Biochemist: How does a small helical protein grip a surface where charged, flexible side chains sit among aromatic rings? Every polar group it buries gives up water and needs a partner in return.

Structural biologist: That is the problem with this target, a DUF4817 domain-containing protein from Rotaria. The structures are computed, and so is every verdict on whether binding strengthens, weakens or holds steady.

Biochemist: The target sequence, possibly a single domain, is MPRFLTIEQRIFILKQWWMSGKTLKTVNEAFQDEYPDDEIPARQTIYRLATKFDETGSVEDAPRSGRPTICFFDI

The starting 94-residue minibinder is SSLKDDIDDVIDNLKDVIATVRAGEPLNIYQAEDLAKEFKAVLNKASPDDLREIKGLVQELRAALAAAGPIKNKEIYQRLADAMDKAIEKRLSQ

Predicted complex (target, then binder):
Amino acid sequence: MPRFLTIEQRIFILKQWWMSGKTLKTVNEAFQDEYPDDEIPARQTIYRLATKFDETGSVEDAPRSGRPTICFFDI
Amino acid sequence: SSLKDDIDDVIDNLKDVIATVRAGEPLNIYQAEDLAKEFKAVLNKASPDDLREIKGLVQELRAALAAAGPIKNKEIYQRLADAMDKAIEKRLSQ
């Protein structure tokens, strides 16, 4: 069953991902330290979040239409 | 992290890639980079038995890729699997 990540958690993961030079271990350690009551996300969740952000500029799940979710582009 | 944890990360990543290929799902470029980094971290420290276990999974991945149809980033993973196989063979021949 997929684990729900909040928008705040998704942004945190992406920040750690890029700051660490895309190092999964560092992201996992940082997530565990920041969110000790939550289970560390599966590696595929982190990879997909990163590529989705590269492709769409969004951390949100895609809407049904496939149009990019309103996020950084509506500022 | 310990060497055992680092080796388990490689094994886990390889198993995850194999499952993705068999499901016909897109292969992620960041996962390939991570697998390469994880493998490099253990290549010269892993025992021959651990290297043989990893080699088995690399061969399984090669077979899965060869049997698969078109998949995004397939060729990157084929080249990575071939490089890993060669590196392990070199270690085991020493």

Each variant faces the incumbent, the best design so far. What does D16N+D34F do?

Structural biologist: It ranks far worse, with no reliable binding mode. In the incumbent, binder Asp16 on helix 1 hydrogen-bonds to target Gln44, while Asp34 on helix 2 pairs with target Arg43 and hydrogen-bonds to Tyr47. Removing negative charge near that arginine may be costly.

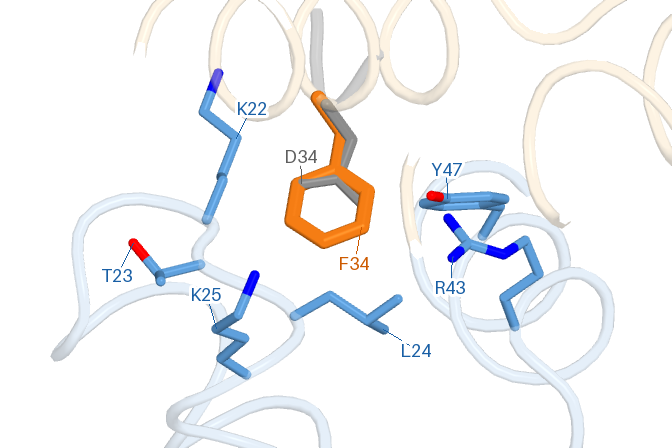
D34F overlaid on the incumbent's pose near target Arg43 and Tyr47, with the old side chain gray, the new one orange and target residues blue. Only one of the repeated predictions is pictured each time, with dashes for its possible hydrogen bonds; the text goes by what most predictions agree on, which may be fewer bonds.

Biochemist: And D16N+Y30L?

Structural biologist: It scores far below the incumbent and cannot be placed with confidence. Binder Tyr30, on helix 2, lies against target Trp17, Lys22, Ala50 and Thr51 and hydrogen-bonds to Asp54. Leucine lacks its ring and hydroxyl, though D16N could also be responsible.

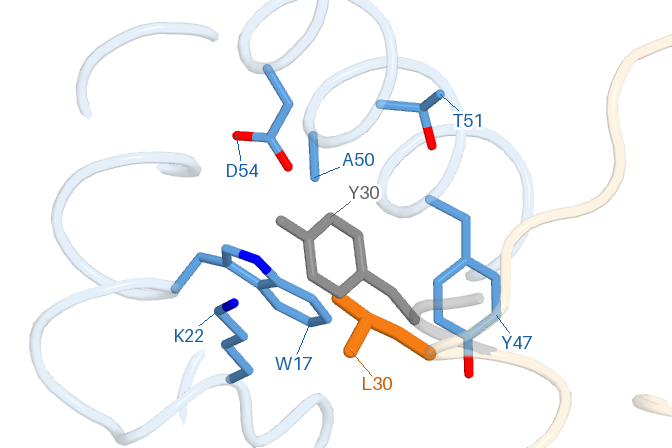
Y30L with target Trp17, Lys22 and Asp54.

Biochemist: What about D34N+E38K?

Structural biologist: Predicted binding is far weaker, and the pose uncertain. Both original helix 2 residues form salt bridges with target Arg43. Neutralizing one and reversing the other plausibly turns attraction into repulsion.

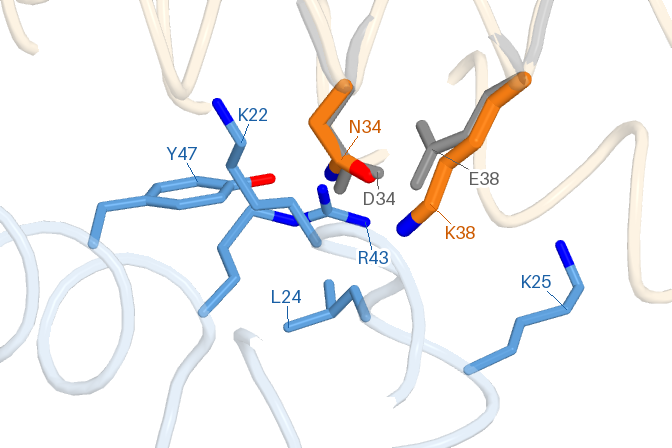
D34N+E38K overlaid on the incumbent's pose near target Arg43 and Tyr47.

Biochemist: How does N13R+D34F fare?

Structural biologist: Far worse in the ranking, without a dependable pose. Binder Asn13, on helix 1, rests against target Arg43, so arginine there would bring like charges together just as the binder loses Asp34.

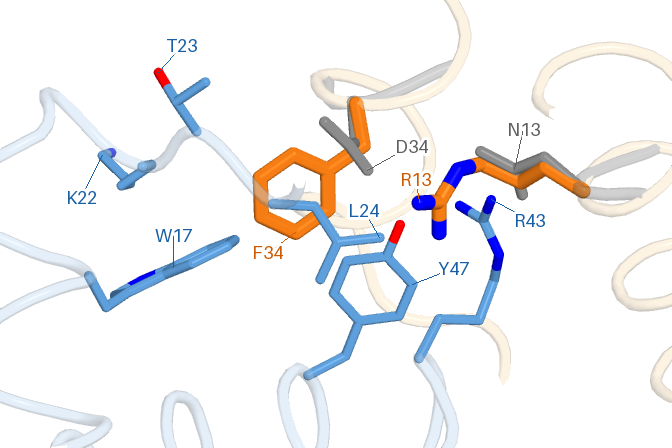
N13R+D34F overlaid on the incumbent's pose near target Arg43 and Tyr47.

Biochemist: And N28V+D34E?

Structural biologist: It ranks worse, and its placement is unresolved. Binder Asn28, in the loop before helix 2, hydrogen-bonds to target Thr51 and the backbone of Tyr47, which valine's side chain cannot do. D34E keeps the charge but lengthens its reach; either might matter.

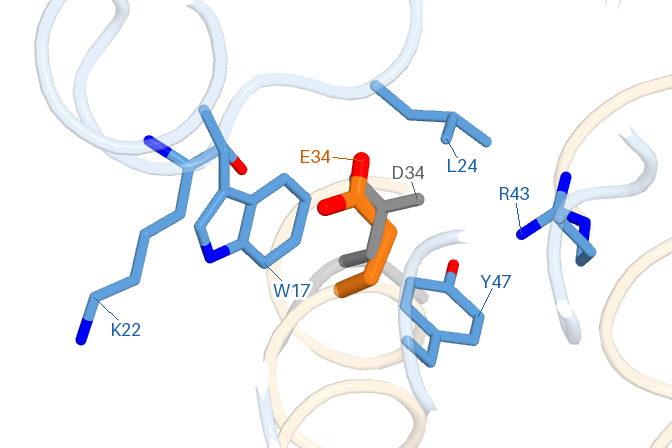
D34E with target Arg43 and Tyr47.

Biochemist: What happens with D9L+N28R?

Structural biologist: It underperforms badly in silico, yielding no trustworthy complex. Leucine cannot keep the salt bridge from binder Asp9, on helix 1, to target Lys25, and the new arginine would sit near target Arg48.

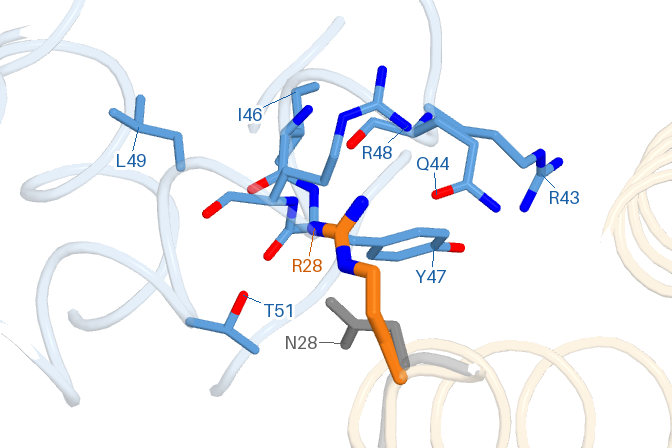
N28R overlaid on the incumbent's pose near target Tyr47, Arg48 and Thr51.

Biochemist: N13D+E33W?

Structural biologist: That ranks far worse, with no settled orientation. An acid beside target Arg43 looks reasonable, but tryptophan removes the salt bridge from binder Glu33, on helix 2, to target Lys22. Their effects cannot be separated.

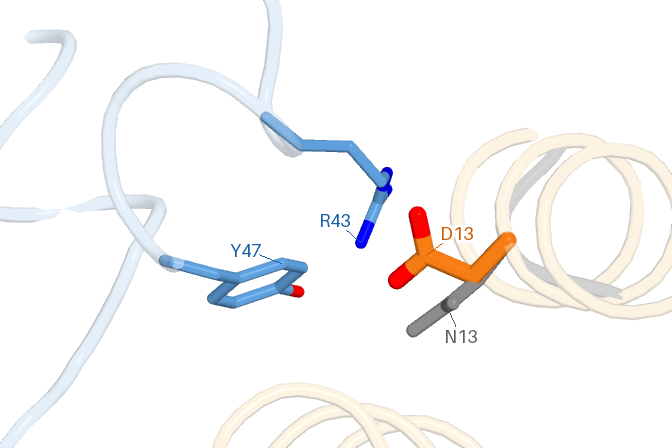
N13D overlaid on the incumbent's pose near target Arg43 and Tyr47.

Biochemist: How about Q31E+E38Q?

Structural biologist: It is predicted to bind far more weakly, in no definite position. Binder Gln31, on helix 2, hydrogen-bonds to target Gln44 and leans on Tyr47. Net charge is preserved, but the acid moves from target Arg43 toward that ring, suggesting that location matters.

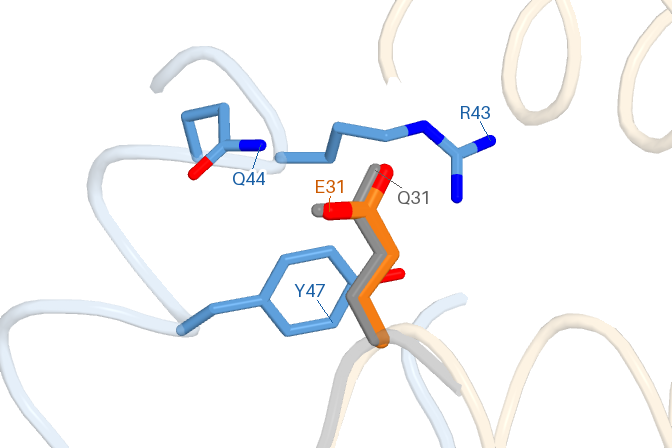
Q31E overlaid on the incumbent's pose near target Gln44 and Tyr47.

Biochemist: And two tryptophans, Y30W+E33W?

Structural biologist: The variant scores far below the incumbent, with no credible pose. The binder gives up the hydroxyl that meets target Asp54 and the acid that meets Lys22, and the larger rings may not fit.

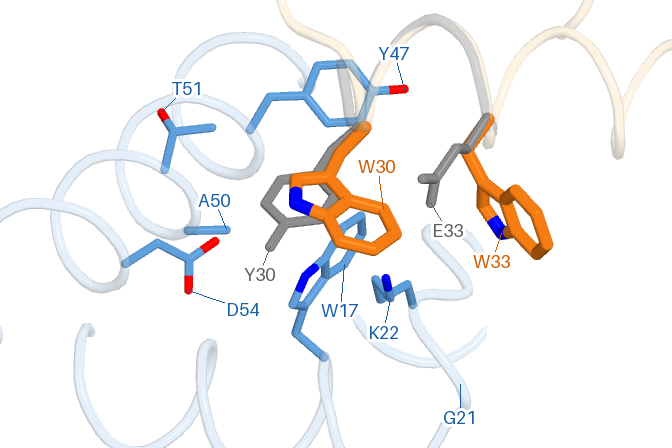
Y30W+E33W overlaid on the incumbent's pose near target Trp17, Lys22 and Asp54.

Biochemist: What of I11K+N28S+L57N?

Structural biologist: It ranks worse, and the docking is uncertain. Serine may be too short for binder Asn28's hydrogen bonds. Binder Ile11 and Leu57, on helices 1 and 3, have no steady target contact, so polar replacements might instead disturb the fold.

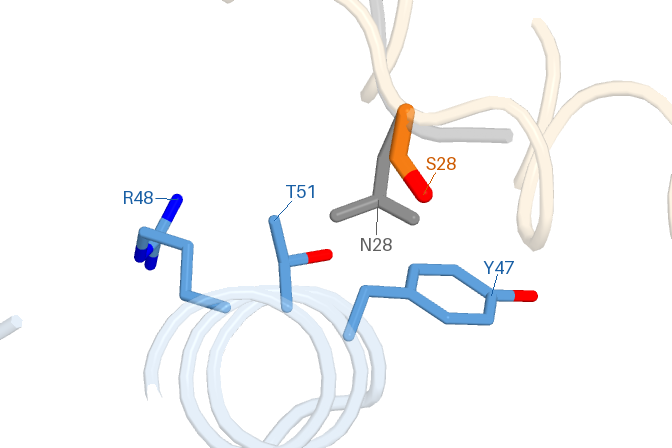
N28S with target Tyr47, Arg48 and Thr51.

Biochemist: D9E+N28D+E38I?

Structural biologist: It underperforms by a wide margin, with no reliable model of the complex. The first two substitutions are modest in shape, whereas isoleucine removes binder Glu38's salt bridge to target Arg43. That loss is a suspect, but is not isolated.

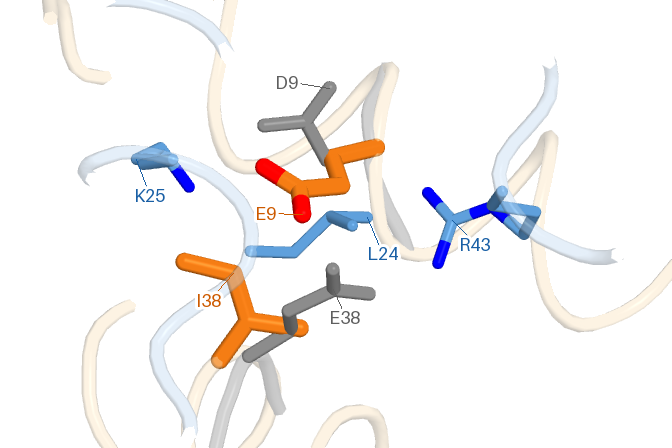
D9E+E38I overlaid on the incumbent's pose near target Lys25 and Arg43.

Biochemist: And S1A+N28R+E38Q?

Structural biologist: Far weaker binding is predicted, and no pose is convincing. Binder Ser1, at the chain's start, only grazes target Lys25. More likely culprits are the added positive charge near target Arg48 and the missing acid near Arg43.

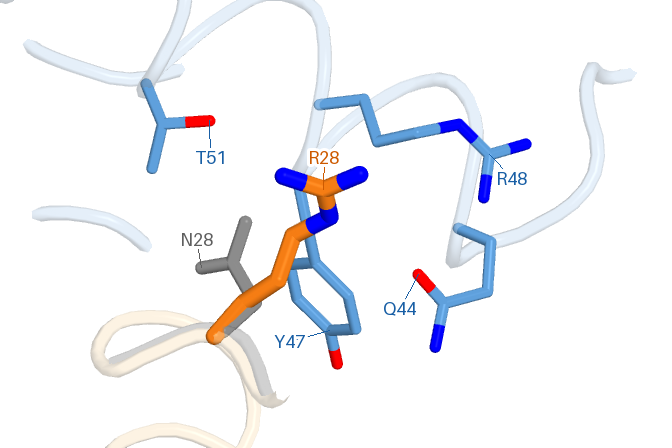
N28R overlaid on the incumbent's pose near target Gln44, Tyr47 and Arg48.

Biochemist: What does D9E+N28E do?

Structural biologist: It ranks better and becomes the incumbent. Binder Glu9 pairs with target Arg43 instead of Lys25. Binder Glu28 loses the backbone hydrogen bond to target Tyr47 but still touches that residue, keeps the bond to Thr51 and now meets Arg48, whose charge should suit an acid. Salt bridges reshuffle: binder Asp16 gains one to target Arg43, while binder Asp6, Asp12 and Asp34 lose theirs.

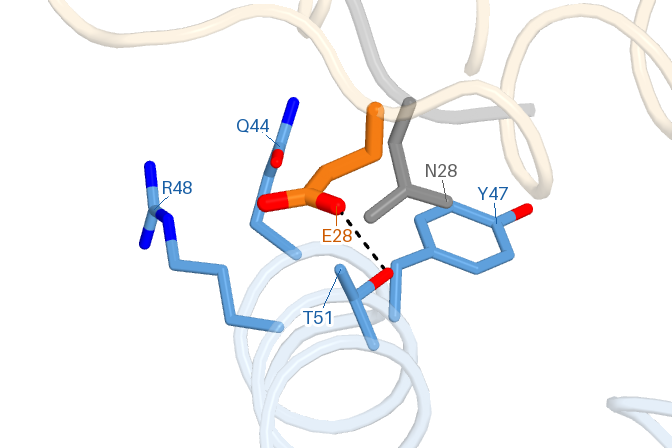
N28E with target Tyr47, Arg48 and Thr51.

Biochemist: From there, E28D+Q31F+A83K?

Structural biologist: It outperforms the incumbent by a large margin in silico and replaces it. The pose shifts. Binder Asp28 keeps the glutamate's contacts and adds a backbone hydrogen bond to target Gln44. Binder Phe31 gives up glutamine's hydrogen bond but nestles against target Arg43, Gln44 and Tyr47, plausibly a good surface for a ring. Binder Asn13 now hydrogen-bonds to target Arg43, and binder Asp16 trades its salt bridge for a bond to that arginine's backbone. Position 83, on binder helix 4, makes no steady contact before or after. No substitution earns sole credit.

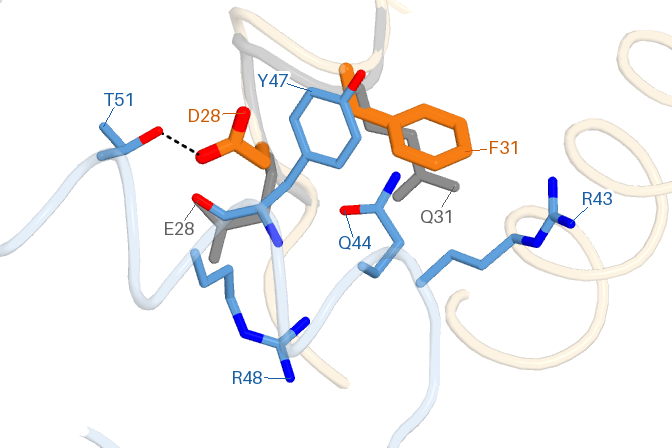
E28D+Q31F with target Arg43, Gln44, Tyr47 and Arg48, the old binder overlaid on the new pose.

Biochemist: And D16M+E33Q?

Structural biologist: It ranks far worse and loses the well-defined pose. Binder Asp16 hydrogen-bonds to the target backbone at Arg43 and Gln44, a job methionine is poorly equipped for. Binder Glu33 has no steady contact in this incumbent, so I suspect D16M more.

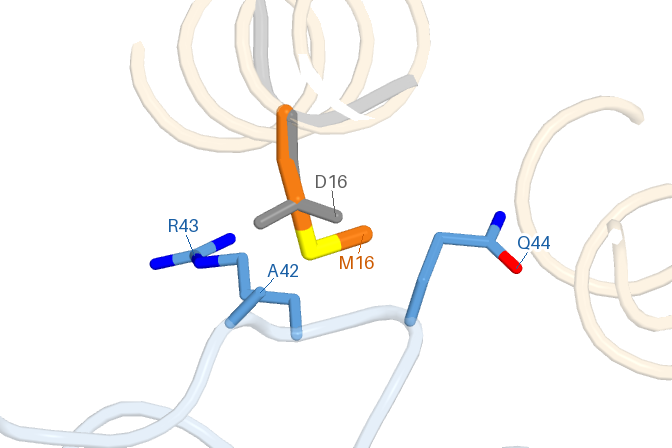
D16M overlaid on the incumbent's pose near target Ala42, Arg43 and Gln44.

Biochemist: What about D12E+F39I?

Structural biologist: It is predicted to bind more tightly, and both substitutions carry forward. Binder position 12, on helix 1, only brushes target Arg43 with either acid. On helix 2, binder Ile39 skims target Ile75, where phenylalanine had no steady contact. Such faint contacts do not explain the gain.

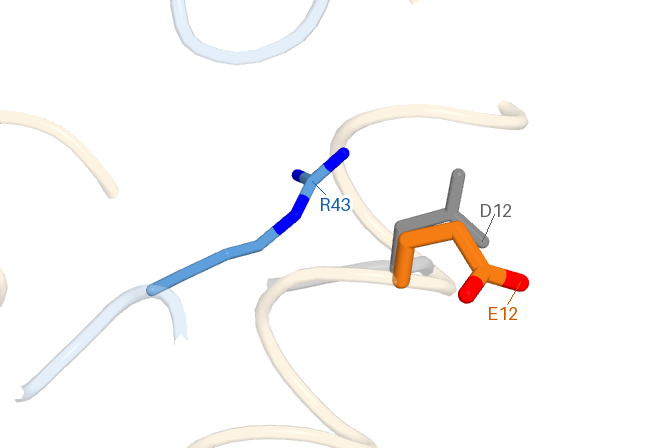
D12E with target Arg43.

Biochemist: I39L+I76L?

Structural biologist: It ranks about level, so the incumbent stays. Binder Leu39 skims target Ile75 as isoleucine did. Binder Leu76, on helix 4, keeps the contact with target Phe73 and adds Cys71. These sites seem to tolerate either isomer.

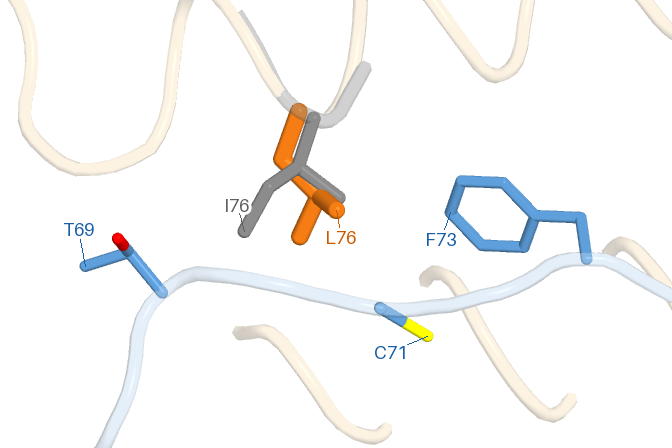
I76L with target Cys71 and Phe73.

Biochemist: And N13H+D28N?

Structural biologist: It scores far below the incumbent, its placement uncertain. Histidine may not reproduce binder Asn13's hydrogen bond to target Arg43, and D28N removes the negative charge beside target Arg48. Either could be responsible.

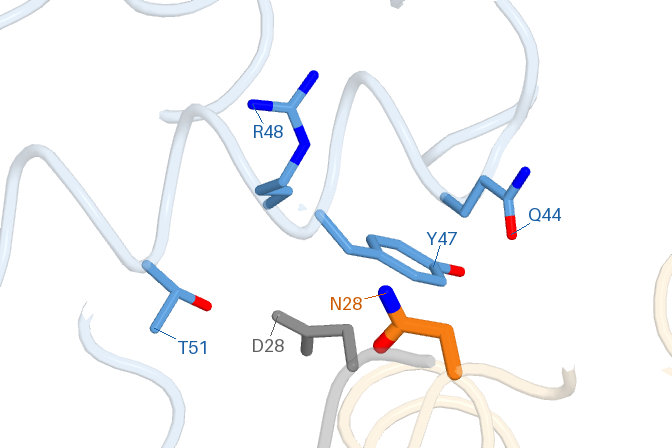
D28N with target Gln44, Tyr47, Arg48 and Thr51.

Biochemist: Which design is best overall?

Structural biologist: The one carrying D9E+D12E+N28D+Q31F+F39I+A83K, which ranks far above the start and has a confidently predicted interface. Its sequence is SSLKDDIDEVIENLKDVIATVRAGEPLDIYFAEDLAKEIKAVLNKASPDDLREIKGLVQELRAALAAAGPIKNKEIYQRLADKMDKAIEKRLSQ

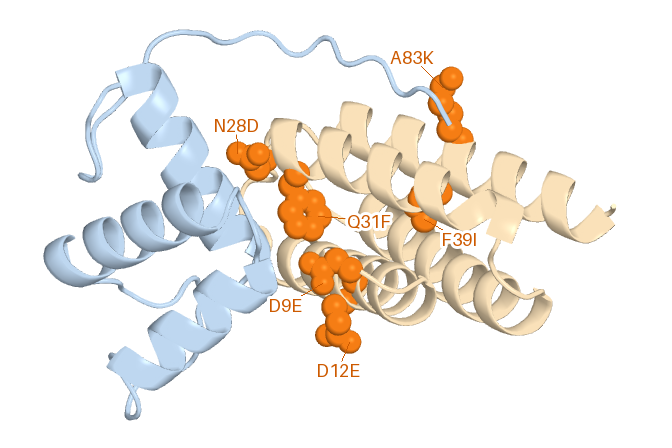
The final complex, with the target pale blue, the binder pale orange and side chains that differ from the start as orange spheres.

Biochemist: So what does this target want?

Structural biologist: The predictions favor acids and hydrogen-bonding groups around the target helix bearing Arg43, Gln44, Tyr47, Arg48 and Thr51. On the binder, Glu9, Asn13 and Asp16 hold its Arg43 end, Glu25 and Asp28 meet Arg48, and Tyr77 hydrogen-bonds to Gln44. Aromatic binder residues Tyr30 and Phe31 cover target Tyr47, to which binder Asp34 hydrogen-bonds. Nonpolar binder residues Ala32, Ala36, Ile76 and Leu80 surround target Phe73, and binder Lys40 pairs with target Asp74, though most of that patch is untested.

The predictions disfavor positive charge near the target's arginines, and every variant replacing binder Asn13, Asp16, Tyr30, Glu33, Asp34 or Glu38 ranks worse, though always alongside other substitutions. Combinations matter too: D9E and N28D belong to the best design, yet underperform with E38I on the starting one.